# Mutating a minibinder against a Rap1a immunity protein domain

The target, from a Rap1a immunity protein domain-containing protein of an unclassified Marinobacter: MILALLPGAAFASGNKLLDHCNAAIDFMDNEPANPDFGALGYCFGMMQGVTNTNAMYEVQLGKDALFCAPEAGLNNGQAARIVVKYLKDNPKELHRHGTILAISAFMQAYPCE

The 79-residue starting minibinder: MTLEEKVRRHSRKRAAADELIERFYEVQARYRASGGGDEAAKREMDELLIQIYKIIRDMPIDLSHRYILALLEALRRSR

Structure prediction before any mutation:
């Protein structure tokens, strides 16, 4: 009974990330009358979490970062656009974990030389 | 700019969002007390969330690679 009441695994797949970050892009571009505030929090939280963590590897642990943000800087809105493009370009990968796909998107867009 | 100045600037941007979030919870409490009938509170909640997410959209990535390198250089020079 307790197991039957547990929600199904909340799979944080690339499908979920794409859906939620599309809502964030819609918010930024179209100012919809009814923004999906939950999706915005999910998308921008993922952008901030992944990029902050990558930056810590180089500063705190002495390891090379997985990707290298541009010299001009990167904000959460631009990061979301980069990830959405990658996900749309790679539909075969959408079943994989969203965090892995976000990292892959940034590695493709901002490889370290 | 010193490391402490950079940290204070970042903290001030977060403080602006935090003030809006605290206001949001105050208005939400009124909305809940009304049983969902307070339309003005609902509109204010939505307006606050829009303002909050515009700030979050425009936040630079905390401790971004470039800011982190600047902080490391500042720490090296303070030795």
């Amino acid at each position: 009974m307790i197991l039957a009441l547990l929600p199904g695994a909340a799979f944080a797949s690339g499908n979920k990330l794409l859906d939620h970050c599309n809502a964030a892009i819609d918010f930024m571009d179209n100012e919809p009358a009814n923004p999906d505030f939950g999706a915005l929090g999910y998308c921008f939280g993922m952008m901030q979490g992944v990029t902050n963590t990558n930056a810590m590897y180089e500063v705190q642990l002495g390891k090379d970062a997985l990707f290298c943000a541009p010299e001009a800087g990167l904000n959460n809105g631009q990061a979301a656009r980069i990830v959405v493009k990658y996900l749309k370009d790679n539909p075969k990968e959408l079943h994989r974990h969203g965090t892995i796909l976000a990292i892959s998107a940034f590695m493709q867009a901002y490889p370290c030389e | 700019m010193t490391l402490e100045e950079k940290v204070r600037r970042h903290s001030r941007k977060r403080a602006a969002a935090d003030e809006l979030i605290e206001r949001f919870y105050e208005v939400q409490a009124r909305y809940r007390a009304s049983g969902g009938g307070d339309e003005a509170a609902k509109r204010e909640m939505d307006e606050l969330l829009i303002q909050i997410y515009k700030i979050i959209r425009d936040m630079p990535i905390d401790l971004s690679h470039r800011y982190i390198l600047a902080l490391l250089e500042a720490l090296r020079r303070s030795r």

The target's site joins a hydrophobic helical patch (Phe27, Met28, Phe37, Leu40, Phe44) to a more polar region around Gln48 and residues Glu71 to Gly77. The binder's second helix covers the patch, and the turn into its third helix hydrogen-bonds to the polar region's backbone. All structures and binding effects here are computed rather than measured.

## L49E/P60L/D62L

Will the target be bound less tightly after L49E/P60L/D62L? Yes, far less tightly, the prediction says. Binder Leu49 originally rests against target Phe37, while Pro60 and Asp62 only graze the target. Charge beside the aromatic ring may be costly, but the variant has no reliable pose to inspect.

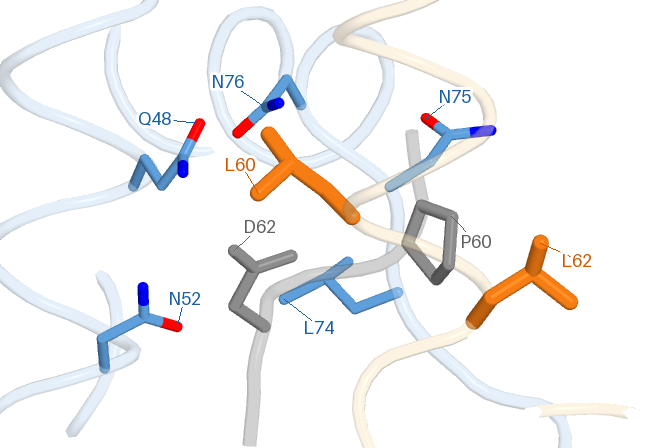
P60L and D62L, laid onto the earlier pose near target Gln48, Leu74 and Asn75, with old side chains gray, new ones orange and target residues blue. Dashes in these pictures mark polar contacts in a single prediction; the description keeps to bonds found in a majority of the models.

## D46H/L75F

Does D46H/L75F outperform the starting design at binding? No, they are predicted to perform alike. Binder His46 adds a hydrogen bond to the target's Ala33 backbone, and binder Phe75 reaches target Phe37. These extra contacts bring no evident benefit, so the starting design stays.

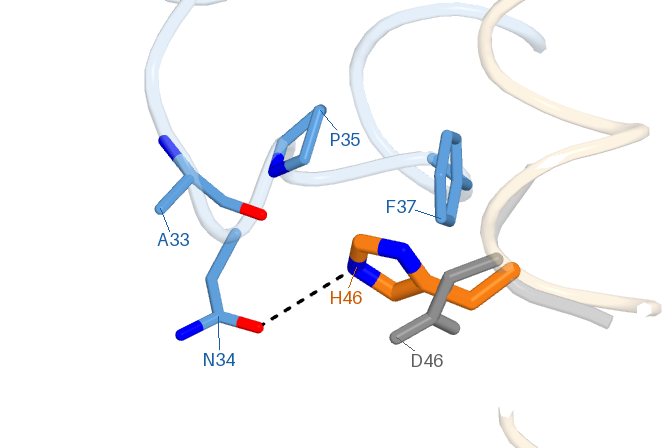
D46H beside target Ala33 and Phe37.

## P60E/R66Y

True or false: P60E/R66Y and the starting design bind about equally? False; the variant is expected to bind far worse and cannot be placed confidently. Neither original residue makes much target contact, so losing proline's rigidity in the binder's turn may be the problem.

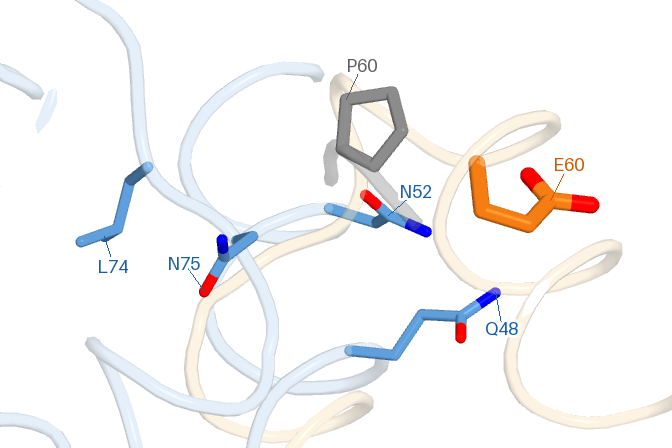
P60E, laid onto the earlier pose near target Leu74 and Asn75.

## K6R/H65A

Is K6R/H65A positive, negative or null for affinity? Positive, by prediction, and both mutations carry forward. Neither old residue contacts the target steadily. Now binder Ala65 sits against target Gln48, and binder Arg6 brushes the target's Glu71 to Gly73 loop. The smaller alanine may allow a closer approach, though either mutation could be responsible.

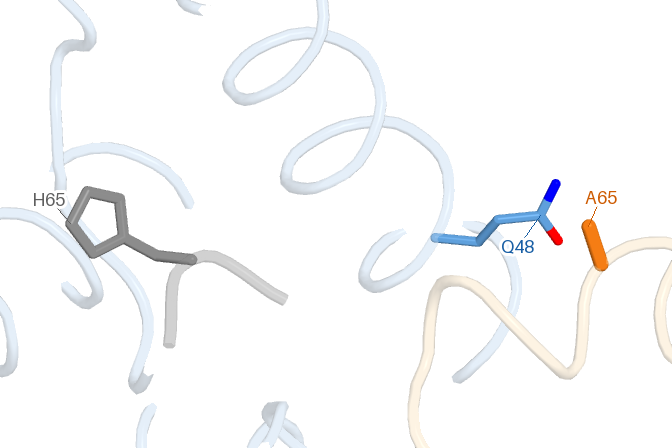
H65A beside target Gln48, with the old binder laid onto the new pose.

## Y53D/P60N

Is Y53D/P60N an upgrade over the best design so far? No, it is a large predicted downgrade, with no dependable pose. Binder Tyr53 lies among target Phe27, Phe37, Leu40, Gly41 and Phe44, where a charged aspartate probably fits badly. Losing the proline may also contribute.

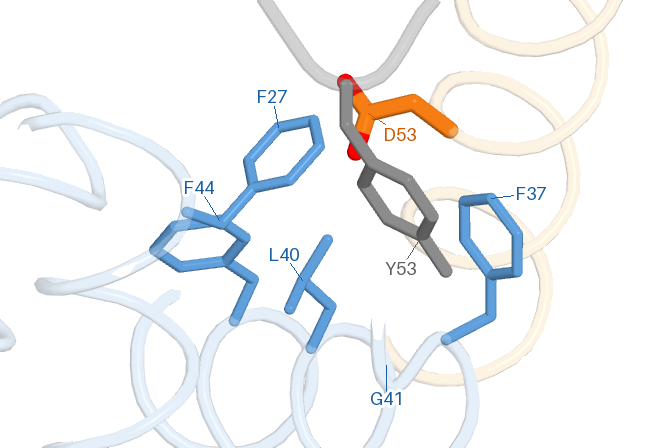
Y53D among target Phe27, Phe37 and Phe44.

## D46K/Y53F

Will binding loosen after D46K/Y53F? No, it is predicted to tighten, and both mutations are kept. Binder Lys46 still touches target Phe37 and adds hydrogen bonds to target Asn34 and the Ala33 backbone. Binder Phe53 keeps the tyrosine's packing without its hydrogen bonds to the target backbone, suggesting that the ring matters more than the hydroxyl.

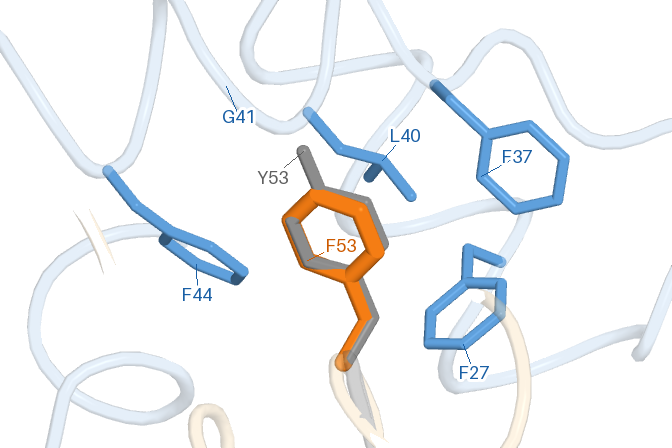
Y53F among target Phe27, Phe37, Gly41 and Phe44.

## I50F/I68V

Does I50F/I68V outperform the best design so far? No, it underperforms in computed binding. Binder Phe50 additionally reaches target Glu31, while binder position 68 trades target Phe44 for Gln48. Binder Lys46 loses its bond to target Ala33, perhaps because the bulky ring crowds that loop.

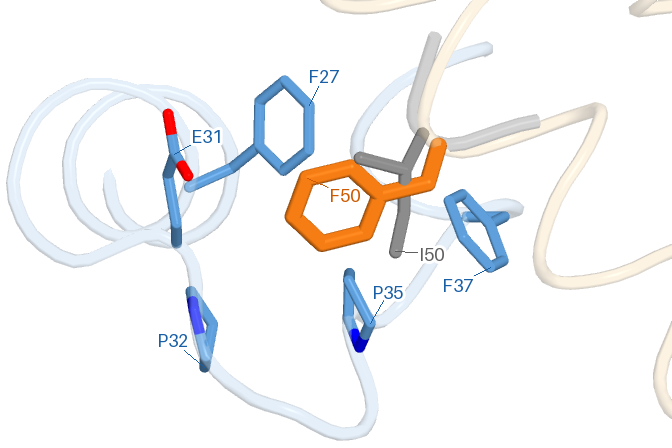
I50F near target Phe27, Glu31, Pro35 and Phe37.

## I61A/A65N

Is it true that I61A/A65N leaves binding about equal? No, modelled binding is far worse. Binder Ala61 keeps the backbone bond to target Leu74 but loses isoleucine's packing against target Met47, Gln48 and Leu74. Binder position 65 also leaves Gln48, and the pose shifts. Together, the mutations appear to unseat the third helix.

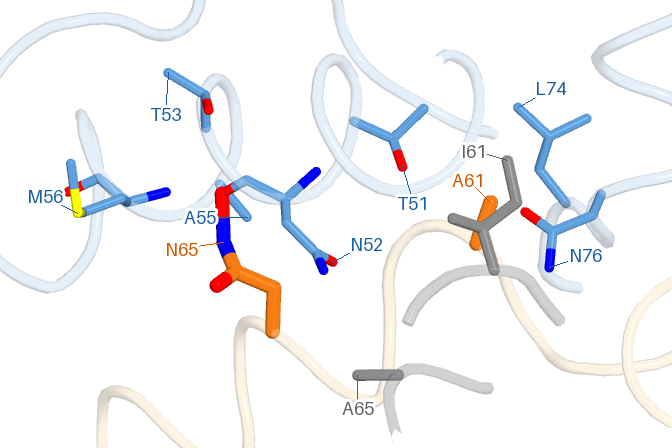
I61A and A65N near target Thr51, Met56 and Leu74.

## K54A/I56Y

Does K54A/I56Y rate as positive, negative or null? Strongly negative for predicted affinity. Binder Ala54 loses the salt bridge to target Glu31 and most contact with target Phe27. Binder Tyr56 keeps its backbone bond to target Asn76 but, along with binder Phe53, loses target Phe44. Tyrosine may be too large here.

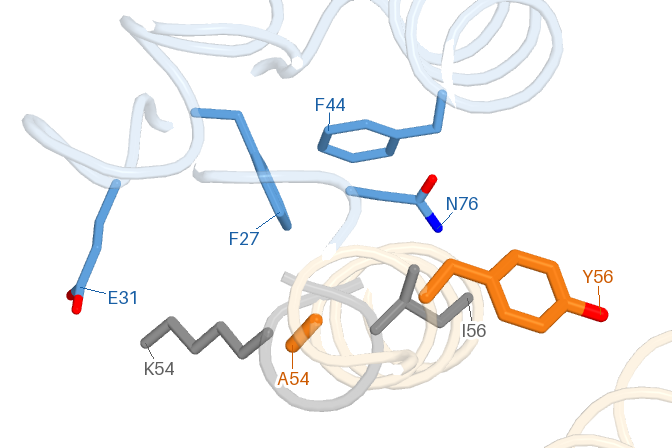
I56Y and K54A near target Phe27, Glu31, Phe44 and Asn76.

## I50Y/I68V

Is I50Y/I68V an upgrade for binding? No, it is a computed downgrade. Binder Tyr50 adds hydrogen bonds to the target's Glu31 and Pro32 backbone, and binder Val68 again favors target Gln48 over Phe44. However, binder Lys46 and Lys54 lose their links to target Ala33 and Glu31, respectively. The new bonds seem not to repay those losses.

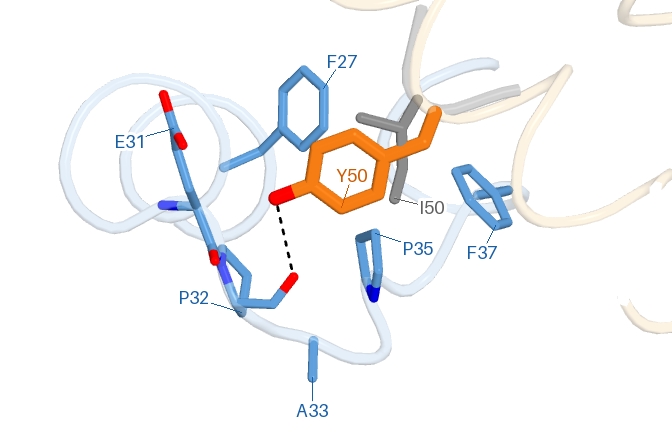
I50Y near target Glu31, Pro32 and Ala33.

## F53R/I61Y

Will the target be held less tightly after F53R/I61Y? Yes, far less in the prediction, and no convincing pose emerges. Both mutations replace well-packed hydrophobic residues. Binder Arg53 would likely bury charge among the target's phenylalanines, and binder Tyr61 may overfill the space beside target Met47 and Leu74.

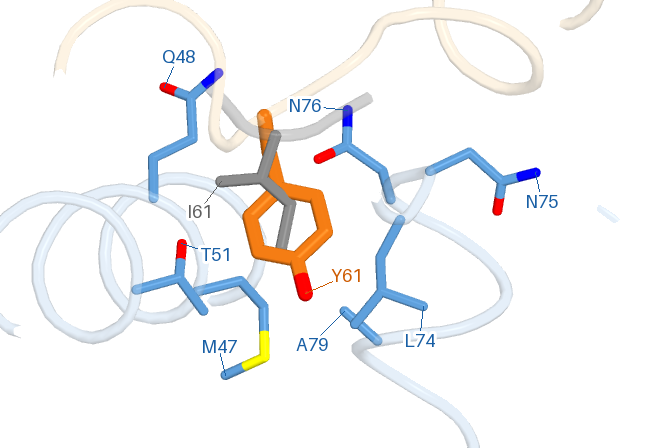
I61Y near target Met47, Gln48, Thr51 and Leu74.

## L49I/D58T/P60K

Does L49I/D58T/P60K beat the best design so far? No, its expected binding is far poorer and its placement uncertain. Beforehand, binder Leu49 meets target Phe37, while binder Asp58 and Pro60 skim the target loop around Asn75. Another loss involving Pro60 hints that the turn's shape matters, though the proline never changes alone.

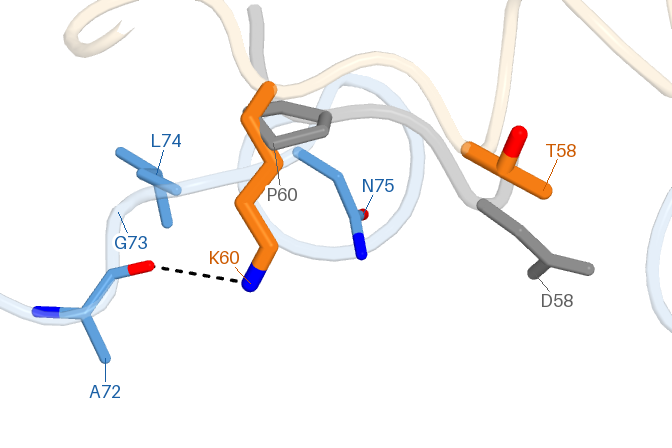
P60K and D58T beside target Ala72 to Asn75.

## I50M/M59Q

True or false: I50M/M59Q binds about as well as the best design so far? False; it is predicted to bind far worse. Binder position 50 loses target Phe27, and binder positions 56, 59 and 64 give up contacts with target Asn76. The pose shifts, so the cost is probably spread across the interface.

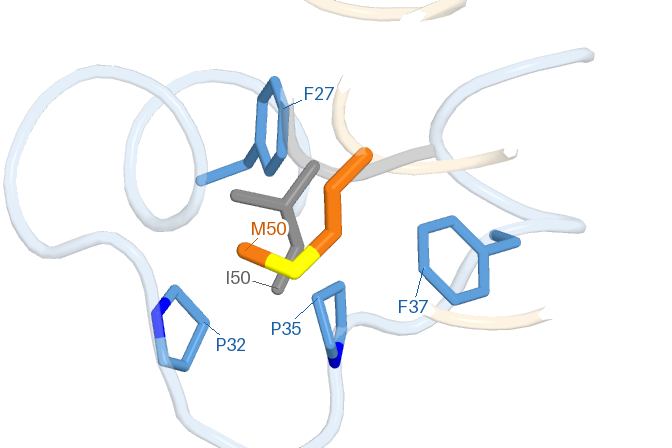
I50M near target Phe27, Pro35 and Phe37.

## V27A/R57V/I68V

Is V27A/R57V/I68V positive, negative or null for affinity? Positive, as modelled, and all three carry forward. Binder Val57 keeps arginine's contact with target Met28 and its backbone bond to target Gly77, while adding target Phe27 and Phe44. A compact hydrophobic residue plausibly suits this patch, though its effect is not isolated. Binder Ala27 makes no steady contact, and binder Val68 stays against Phe44.

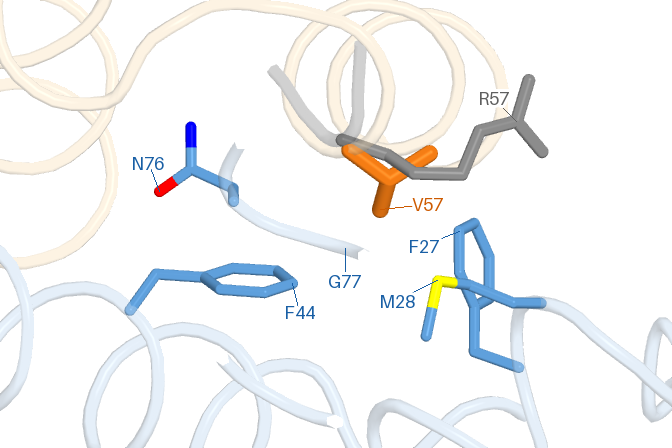
R57V among target Phe27, Met28 and Phe44.

## R6Q/L49F

Is R6Q/L49F an upgrade? No, predicted binding drops sharply. Binder Arg6 by now lies against target Ala72 and bonds to its backbone, whereas the shorter glutamine only grazes that loop. Binder Met1 also loses its bond to target Glu71. Binder Phe49 meets target Phe37 as leucine does, but its bulk may share the blame.

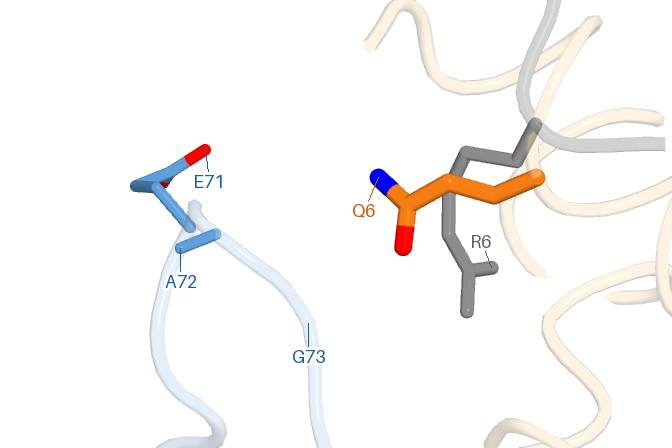
R6Q beside target Glu71, Ala72 and Gly73.

## L69D/L75F

Will binding weaken after L69D/L75F? No, it is expected to strengthen, and both mutations are kept. Binder Asp69 hydrogen-bonds to target Gln48, which leucine hardly touches, although binder Lys54 loses its salt bridge. Binder position 75 contacts target Phe37 before and after. Since L75F earlier belongs to a neutral pair, the new polar partner for Gln48 is the likelier cause.

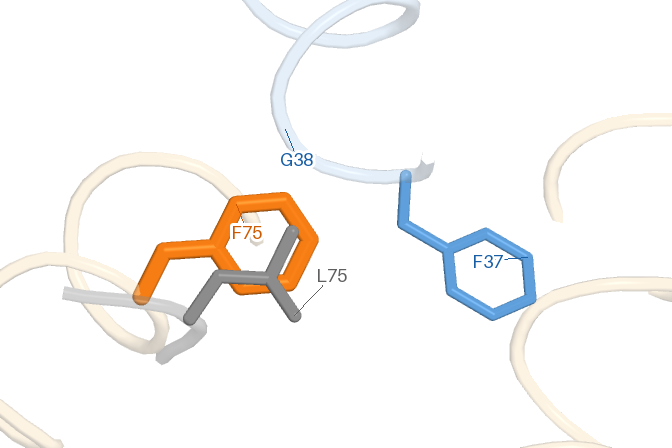
L75F beside target Phe37 and Gly38.

## L49F/M59L

Does L49F/M59L outperform the best design so far? No, it is predicted to underperform. Binder position 49 still touches target Phe37, binder position 59 keeps its backbone bonds to target Asn76, and the Lys54 salt bridge returns. The contacts do not explain this result.

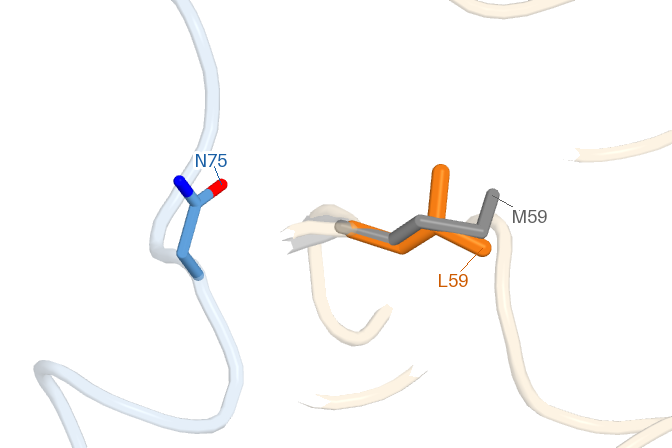
M59L near target Asn75.

## I50Y/V57K

Is it true that I50Y/V57K leaves binding about equal? No, computed binding is worse. Binder Lys57 loses valine's packing against target Phe27 and Phe44. Binder Tyr50 again bonds to the target backbone, while binder Lys46 loses its bonds to target Ala33 and Asn34. Either mutation could account for the decline.

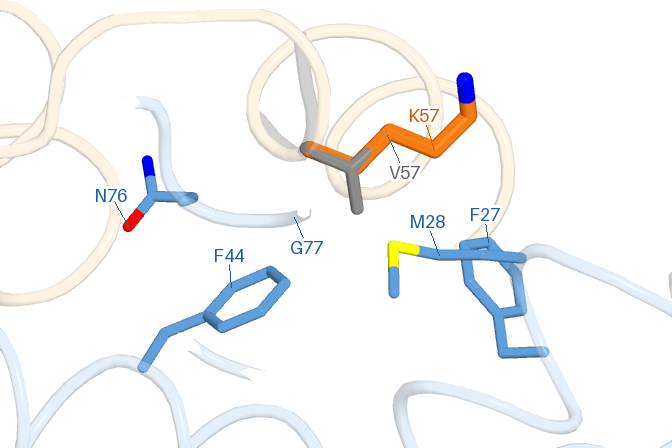
V57K near target Phe27, Met28 and Phe44.

## K46D/F53V

Does K46D/F53V rate as positive, negative or null? Negative for predicted affinity. Binder Asp46 lacks lysine's hydrogen bonds to target Ala33 and Asn34. Binder Val53 touches the same target residues as phenylalanine but probably fills the space less completely.

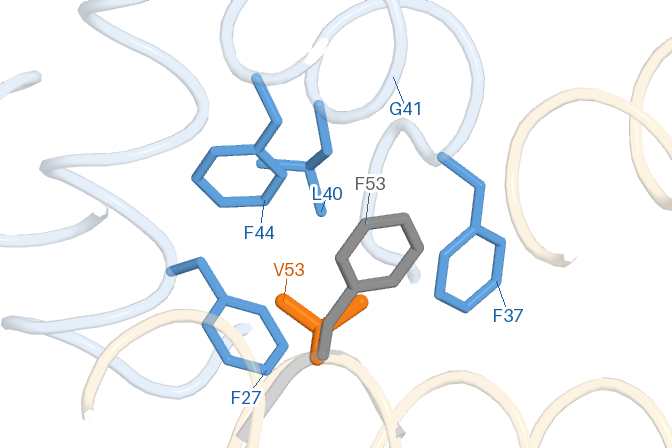
F53V among target Phe27, Phe37, Leu40 and Phe44.

## The final design

The overall best carries K6R/V27A/D46K/Y53F/R57V/H65A/I68V/L69D/L75F. It has a confidently modelled interface and is predicted to bind far better than the start.

Its sequence: MTLEERVRRHSRKRAAADELIERFYEAQARYRASGGGDEAAKREMKELLIQIFKIIVDMPIDLSARYVDALLEAFRRSR

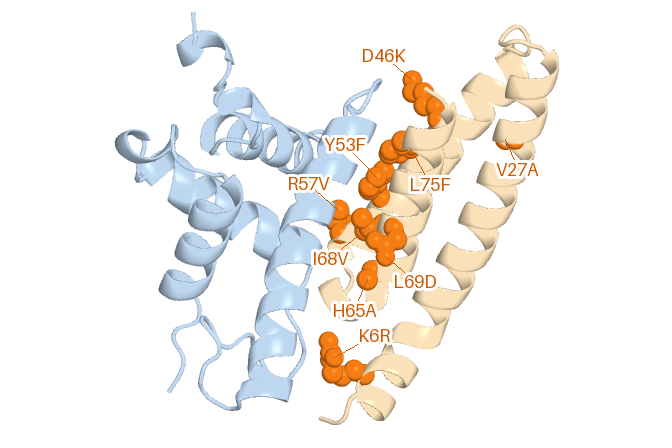
The final complex, with the target pale blue, the binder pale orange and the mutated side chains as orange spheres.

## What this target wants

The predictions favor close-fitting hydrophobic residues over the target's phenylalanine patch: binder Phe53 at the center, with Leu49, Ile50, Ile56 and Val57 around it. Binder Ile61 provides a second anchor beside target Met47 and Leu74, while the turn containing Met59 and Pro60 presents backbone hydrogen bonds to target Leu74, Asn76 and Gly77.

At the edges, they favor long hydrogen-bond donors at binder positions 6 and 46, with a small residue at 65 and an acceptor at 69 facing target Gln48.

Because the mutations come in groups, these individual preferences remain inferences. The predictions argue against charge at binder position 53, aromatic rings at 49, 50 or 56, a much smaller or larger residue at 61, and replacing Met59 or Pro60.